Antibody changes against an AAA+ ATPase domain-containing protein

The target is an AAA+ ATPase domain-containing protein from Actinomycetota, possibly just one domain of it. Its site spans helices and loops, mixing acidic side chains with arginines and nonpolar patches. Every structure and binding outcome here is computed, and nothing is measured.

Target: MAIVSATGLGLRTRRGWVFRDVTLAVEPGELLALTGPAGSGRSSLLLALAGHFRTTTGGHELTGRAGIGYVPGLNEPERGLTAAEHVRERLLLLGQRPRGRGVFANRATELLADLPLDEATLGRDLTPYQRQRLMLRLAELPHGAGEPALIVADDVDAGLDTAERAWLWRSLEDLAEQGRAVVVTCREPAGKATEYPMENR

Starting antibody Fv: VH: EVQLQESGPSLVKPSQTLSLTCSVTGDSFDFDYVSWIRKFPGNKLEYMGYINYGGSTKYHPSLKSRISITRDTSKNQYYLQLNSVTTEDTATYYCASRGRRVWGAGTTVTVSS VL: DIVLTQSPATLSVTPGDSVSLSCRASQSVFSKLHWYQQKSHESPRLLIKYAKFRVSGIPSRFSGSGSGTDFTLSINSVETEDFGMYFCQQGYLAPLTFGGGTKLEIK

The two are predicted to dock like this:
Amino acid sequence: MAIVSATGLGLRTRRGWVFRDVTLAVEPGELLALTGPAGSGRSSLLLALAGHFRTTTGGHELTGRAGIGYVPGLNEPERGLTAAEHVRERLLLLGQRPRGRGVFANRATELLADLPLDEATLGRDLTPYQRQRLMLRLAELPHGAGEPALIVADDVDAGLDTAERAWLWRSLEDLAEQGRAVVVTCREPAGKATEYPMENR
Amino acid sequence: EVQLQESGPSLVKPSQTLSLTCSVTGDSFDFDYVSWIRKFPGNKLEYMGYINYGGSTKYHPSLKSRISITRDTSKNQYYLQLNSVTTEDTATYYCASRGRRVWGAGTTVTVSS
Amino acid sequence: DIVLTQSPATLSVTPGDSVSLSCRASQSVFSKLHWYQQKSHESPRLLIKYAKFRVSGIPSRFSGSGSGTDFTLSINSVETEDFGMYFCQQGYLAPLTFGGGTKLEIK
């Protein structure tokens, strides 16, 4: 059963269609890459699938909760907070209150242990790769009854070198292999990603 | 593919320093972490610590005062040093890739007078 | 530390039997639970990651289920090559911990 689906989905503004006639479904374990030229509505579709706003036409269904990773202009690291501070803040927002301050600090350190960054690195000092990895980690954290069923992230391959690109796609595949639907925008999909090319409409 | 192989002494006397080497071969090891894990007689596994791609380390709190994990990226080798060993450090020691989830073959170290 | 309790400690079975191995966590680890196999004189081999996702190359007779605190590794129709030790491992909270293991042996 699909985690997220769209049937003839469209978004129209006064300036015209942002996207239209989108039909897709993403199953558990699938990684979908939205591609297309600048202005083709990739970021808007990504956010619509995550349930961030209502659309104009068609149908949208999402089973479970979405986690939103890096989205330029909408969901970015705070420039003056360390990576560890981002994690602590997210845990508080998600209502996870570990007992004792040592346990809370240990949680942030462990959640960052597999990431290629120092936990003291400030948001303004994160490389594009580190930023994507941090924001994906924050997006996957559980809230209430469980982990997000859908993870979305924008512009995931921008500014990455060859090795970073390979590790990014592997990390996205690992998220999907946890039984999630993963939808990203990118310039050139890799790995096991299924491509959905968007066109100007 | 990536392969990991541990090497070092099989016998170490109490109070000495245990030094092991993990040699990594195969594909590029960029952005991977090397972890050290040991298996005690009785099949108990203990995660000892790791070194990340940038050279930062994290250690199990119980070992923090006597463990050191280092590397030589030009040789693709990773090193474990455990100071002031006792017979309770007798175990099979493994290095492992966290990113690829591959383990070395392991090397058994006995601490005995 | 998150304690992982595996049961039973030993399972004696005949090839062709189906078995289930249990791993219980002292607190929720969500889906961050992995299963390893270790045969005599071999290194541990990852079978199942994130509770239920079989690693490429692992036979389909292996499957995993559960979330939170209660997890199960199932082997449908045990083959002679399956005998050995099975460990669960949580990757949710430092220090990372392993279960005590279940020995699968021939009856």

Numbering runs sequentially along each chain. Antibody residues are marked VH or VL, and each mutant is built on and compared with the reference, the best design so far.

1. Q: VL Y50, in CDR-L2, packs against target Q178. Is Y50I a predicted upgrade or downgrade? A: A downgrade, with no reliable pose. Isoleucine may lack the reach and flat face of the ring.

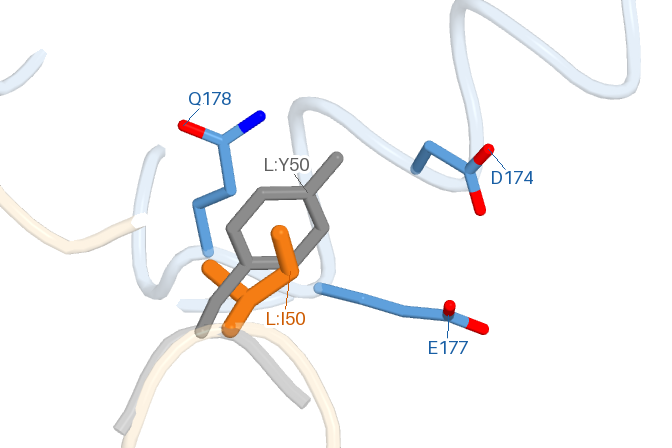
VL Y50I, overlaid on the earlier pose near target D174, E177 and Q178, with the old side chain gray, the new orange and the target blue. These views use one predicted model apiece and draw its polar contacts as dashes; the discussion ignores those that don't recur across predictions.

2. Q: In CDR-L3, VL L93 touches target R107 and VL A94 touches target E110. Does L93A/A94P improve predicted binding? A: No, it worsens it, and the pose is uncertain. Either the smaller side chain or proline's backbone restraint could be responsible.

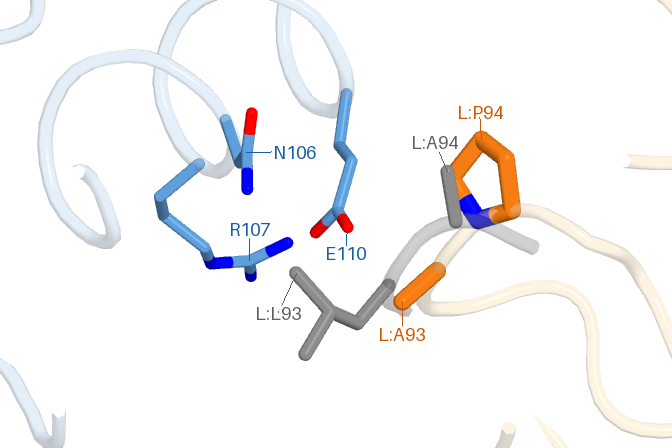
VL L93A/A94P beside target R107 and E110.

3. Q: VH D30, in CDR-H1, has no steady contact, while VL L93 rests on target R107. Is binding expected to be less tight after VH D30T/VL L93P? A: Yes, less tight, with no dependable pose. Proline may distort CDR-L3, but the two changes cannot be separated.

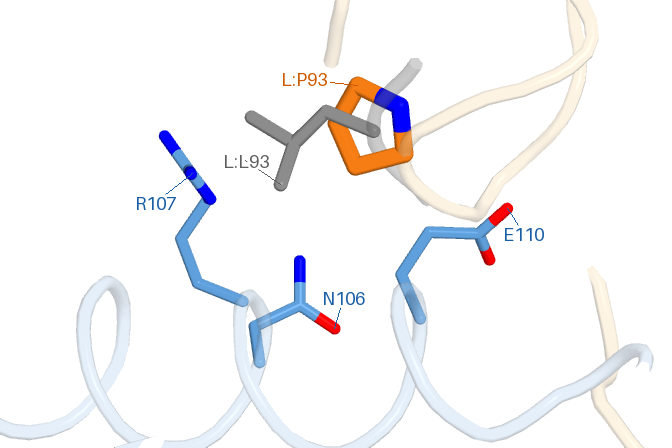
VL L93P, overlaid on the earlier pose near target R107 and E110.

4. Q: VL K32, in CDR-L1, forms salt bridges with target E140 and E147, close to the like charge of target R180; VL L93 touches target R107. Where does K32Y/L93A stand in predicted binding? A: Behind the reference, and not confidently placed. Losing the charge plausibly hurts, though L93A also appears in another weaker mutant.

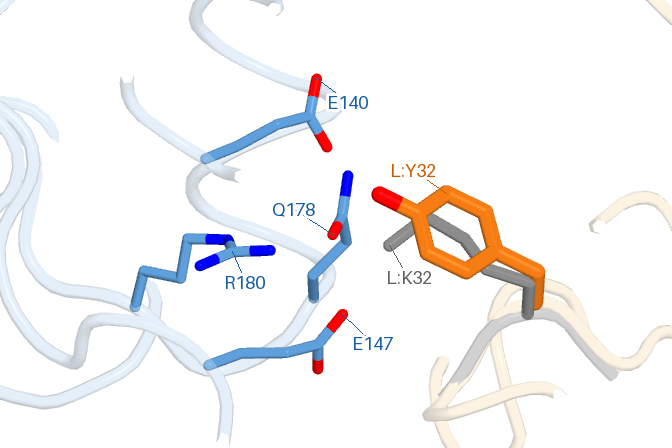
VL K32Y, overlaid on the earlier pose near target E140, E147 and R180.

5. Q: Framework residue VL K49 lies against target E177 and forms a salt bridge with it. How does K49H affect predicted recognition? A: Recognition suffers, and no clear pose emerges. Histidine, shorter and mostly neutral, probably cannot keep the ion pair.

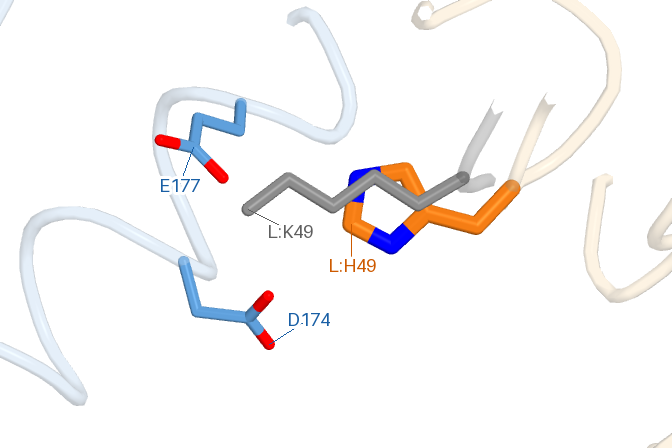
VL K49H beside target D174 and E177.

6. Q: VH F31, in CDR-H1, packs against target A163, E164 and W167, and VL S31, in CDR-L1, hydrogen-bonds to target E147. Is VH F31Y/VL S31D a predicted upgrade or downgrade? A: A downgrade, without a trustworthy pose. Aspartate may repel that glutamate, although tyrosine's added hydroxyl could also matter.

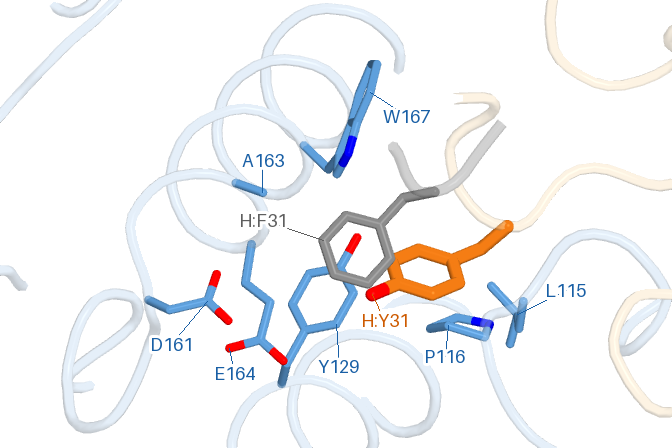
VH F31Y beside target A163, E164 and W167.

7. Q: VL F53, in CDR-L2, covers target E177, Q178 and G179, while VL A94 meets target E110. Does F53Y/A94L improve predicted binding? A: No, binding looks worse and the placement is unreliable. Both changes add bulk, so crowding at either spot is possible.

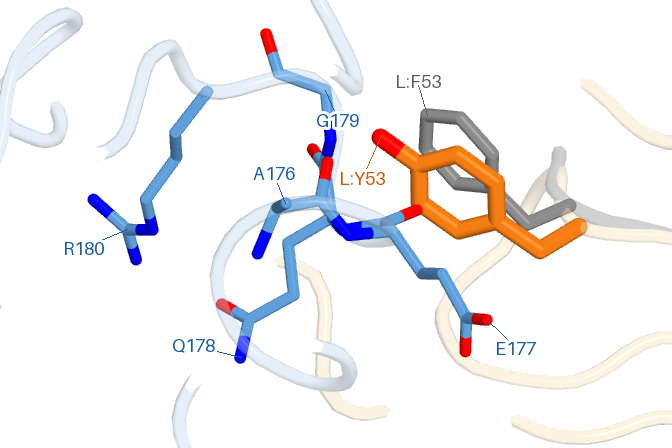
VL F53Y, overlaid on the earlier pose near target E177, Q178 and G179.

8. Q: VL F30, in CDR-L1, lies on target P142 and E147, and VL Y92, in CDR-L3, hydrogen-bonds to target R107. Is binding expected to be less tight after F30I/Y92I? A: Yes, and the pose is in doubt. Two rings and a hydroxyl disappear together, and any of them may count.

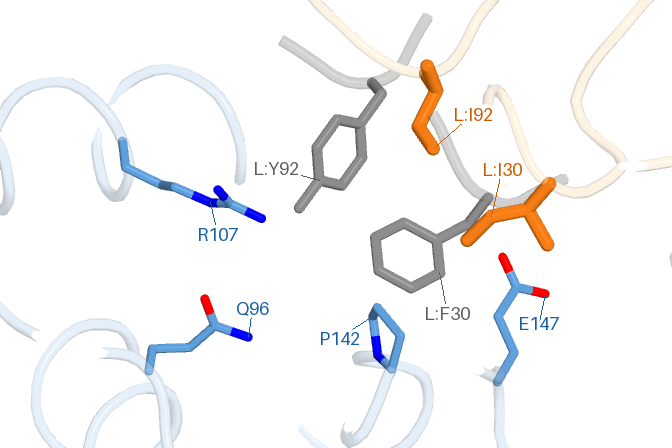
VL F30I/Y92I beside target R107, P142 and E147.

9. Q: VH F31 sits against target A163, E164 and W167. Where does F31R stand in predicted binding? A: Behind the reference, with no convincing pose. A flexible, charged side chain may suit this partly nonpolar patch less than a ring does.

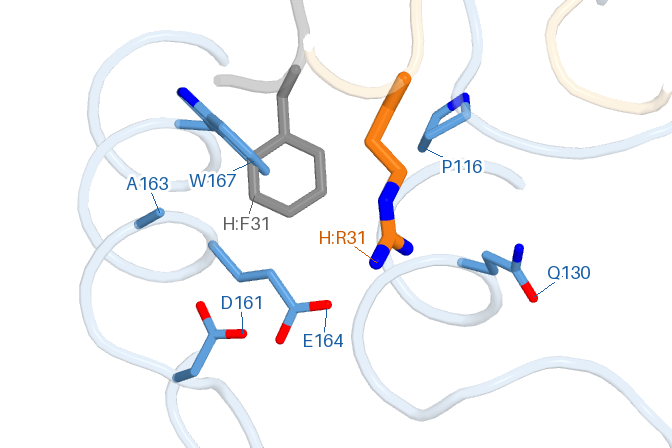
VH F31R beside target A163, E164 and W167.

10. Q: VL Y50 contacts target Q178. How does Y50V affect predicted recognition? A: Recognition suffers, and the pose is unresolved. Like isoleucine, valine lacks both ring and hydroxyl, suggesting that at least one is useful here.

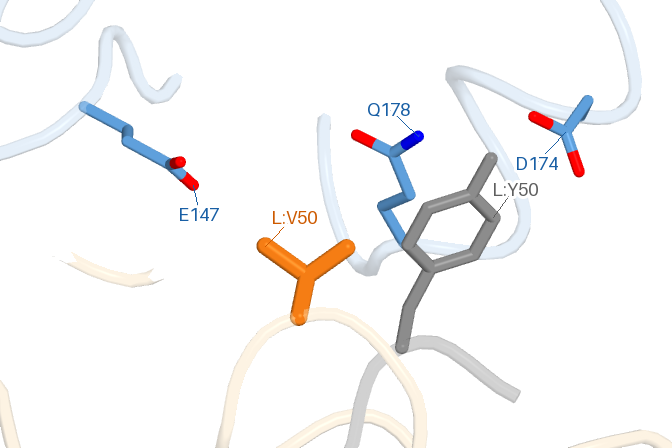
VL Y50V beside target D174 and Q178.

11. Q: VH R100, in CDR-H3, packs against target W167. Is R100K a predicted upgrade or downgrade? A: A downgrade, lacking a firm pose. Lysine keeps the charge, so arginine's length or flat guanidinium group may be what matters.

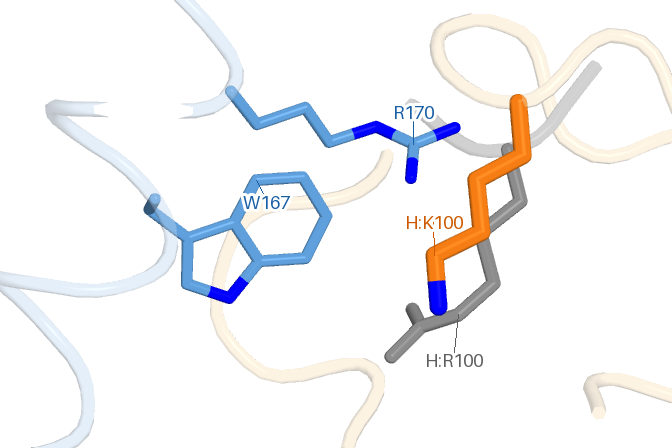
VH R100K beside target W167 and R170.

12. Q: VH R98, in CDR-H3, forms a salt bridge with target D114. Does R98H improve predicted binding? A: Yes, by a large margin, and it becomes the reference. Histidine only grazes target D114, so the contacts do not explain the gain, though the bridge is evidently dispensable.

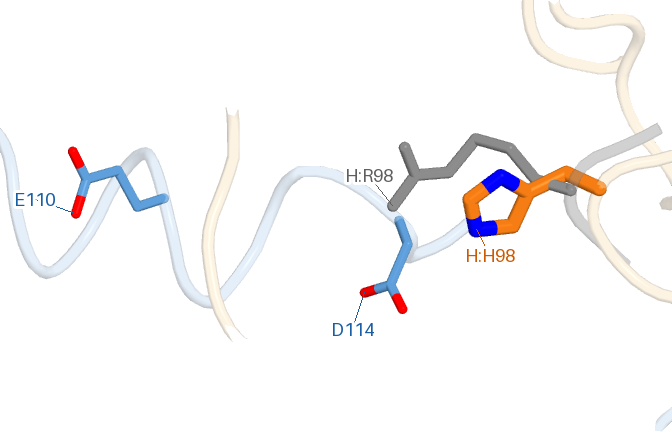
VH R98H beside target E110 and D114.

13. Q: VH Y33, in CDR-H1, rests on target D114. Is binding expected to be less tight after Y33L? A: No, tighter, and the change is kept. Leucine packs against target A113 as well as D114. VL Y92 gains contact with target L111, and VL L93 and A94 engage target E110, the latter through a backbone hydrogen bond. VH D30 and D32 leave target W167, and VH R100 no longer sits near the like charge of target R170. The smaller side chain may let the antibody settle closer to the stretch around target A113.

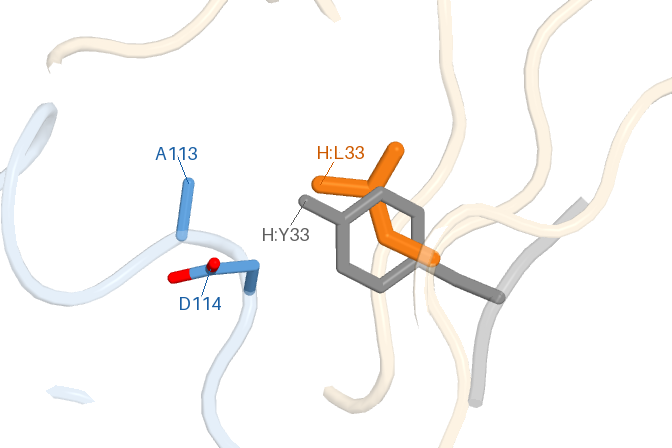
VH Y33L beside target A113 and D114, with the old binder overlaid on the new pose.

14. Q: VH R100 still lies against target W167. Where does R100S stand in predicted binding? A: Far behind the reference. Serine makes no steady contact, and the salt bridge from VH R101 to target D174 disappears. VL Y92 shifts from target L111 to R107, and VL L93 leaves target E110. Together with the lysine result, this suggests arginine's shape helps position the loop.

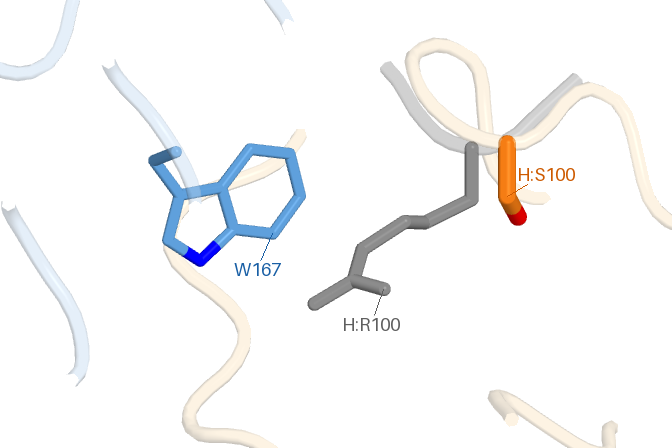
VH R100S beside target W167.

15. Q: VH F31 now has no steady contact, and VH N52, in CDR-H2, just brushes target A113. How does F31M/N52L affect predicted recognition? A: Recognition suffers greatly, with no credible pose. Such sparse contacts do not explain the drop; either residue might support its loop's shape.

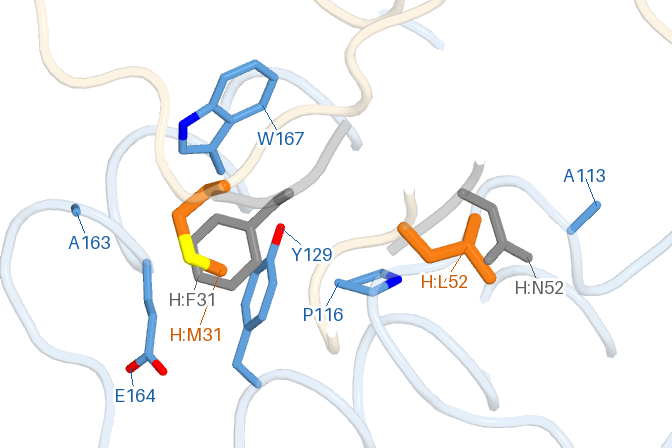
VH F31M/N52L beside target A113, P116 and W167.

16. Q: VH K58, in CDR-H2, forms a salt bridge with target E110, and VL F30 packs against target P142, A145 and E147. Is VH K58S/VL F30Y a predicted upgrade or downgrade? A: An upgrade, and both changes carry forward. Serine has no steady contact, while tyrosine covers target P142, G146 and E147, and VL Y92 gains a backbone hydrogen bond to target R107. VH R100, VH R101 and VL K32 lose their contacts with target W167, D174 and E140, respectively. The overall fit may outweigh the lost ion pairs, but neither change can be credited alone.

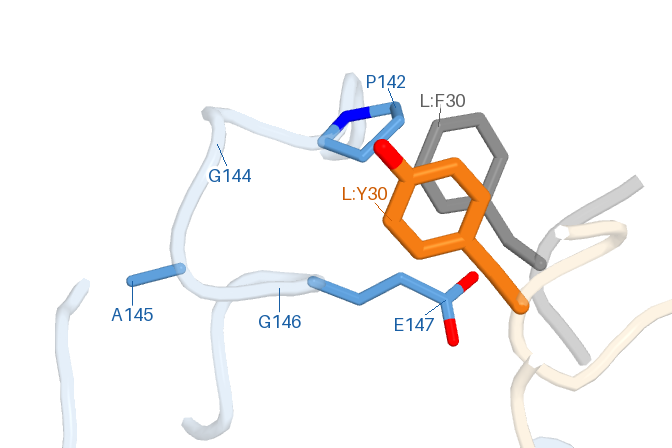
VL F30Y beside target P142, G146 and E147.

17. Q: VH H98 makes only glancing contact with target D114. Does the reversion H98R improve predicted binding? A: No, it stays roughly where it was, and the reference keeps histidine. Arginine skims target E110 without restoring the D114 bridge, while VH Y50 packs against that glutamate and VH S58 hydrogen-bonds to it. Histidine's earlier advantage seems to depend on the surrounding sequence.

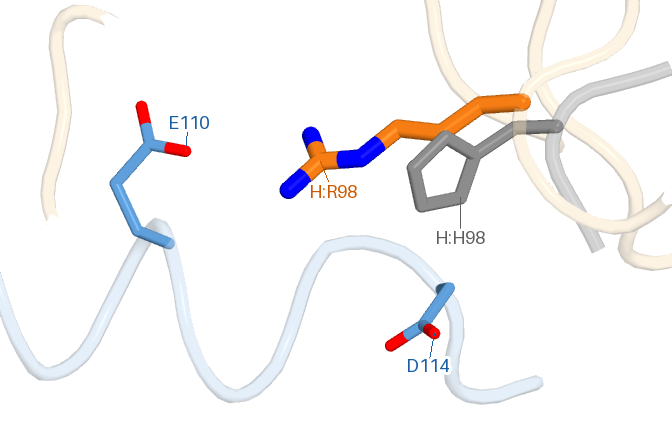
VH H98R beside target E110 and D114.

The best design is mutant 16, carrying VH Y33L/K58S/R98H and VL F30Y. It is predicted to bind far better than the start, with a confidently modelled interface.

Final Fv: VH: EVQLQESGPSLVKPSQTLSLTCSVTGDSFDFDLVSWIRKFPGNKLEYMGYINYGGSTSYHPSLKSRISITRDTSKNQYYLQLNSVTTEDTATYYCASHGRRVWGAGTTVTVSS VL: DIVLTQSPATLSVTPGDSVSLSCRASQSVYSKLHWYQQKSHESPRLLIKYAKFRVSGIPSRFSGSGSGTDFTLSINSVETEDFGMYFCQQGYLAPLTFGGGTKLEIK

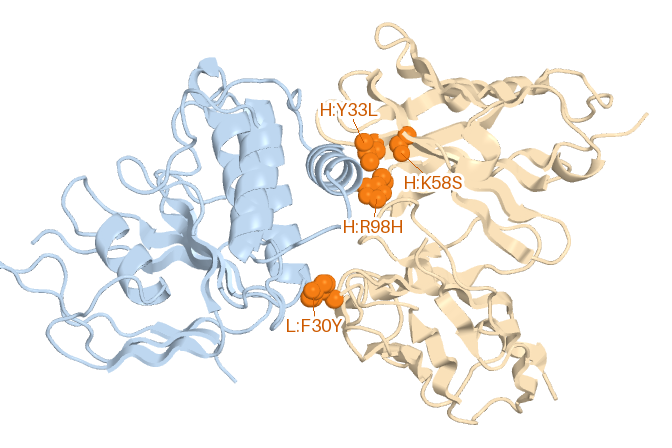
The final complex, with the target pale blue, the antibody pale orange and side chains that differ from the start as orange spheres.

What does this target want from a binder? On VL, the predictions favor lysine at 49 against target E177, and tyrosine at 50 against target D174 and Q178. The best model also places aromatic rings at VL 30 and 53, over target P142 and E177, with VL S31 and K32 bonding to target E147. VL Y92, L93 and A94 hold target R107 and E110. These further VL preferences are less certain, having been tested only in paired changes.

On VH, the predictions favor leucine over tyrosine at 33, beside target D114, and phenylalanine at 31, against target P116 and W167. VH Y50 and N52 meet target A113. Arginine is preferred at VH 100, even though it ends up near target R170, while either histidine or arginine serves at VH 98 in the final sequence.

The predictions argue against branched aliphatic residues at VL 50, histidine at VL 49, arginine at VH 31, lysine or serine at VH 100 and, more tentatively, proline at VL 93 or 94. Not every salt bridge needs saving: those to target E110, D114 and E140 all disappear as predicted binding improves.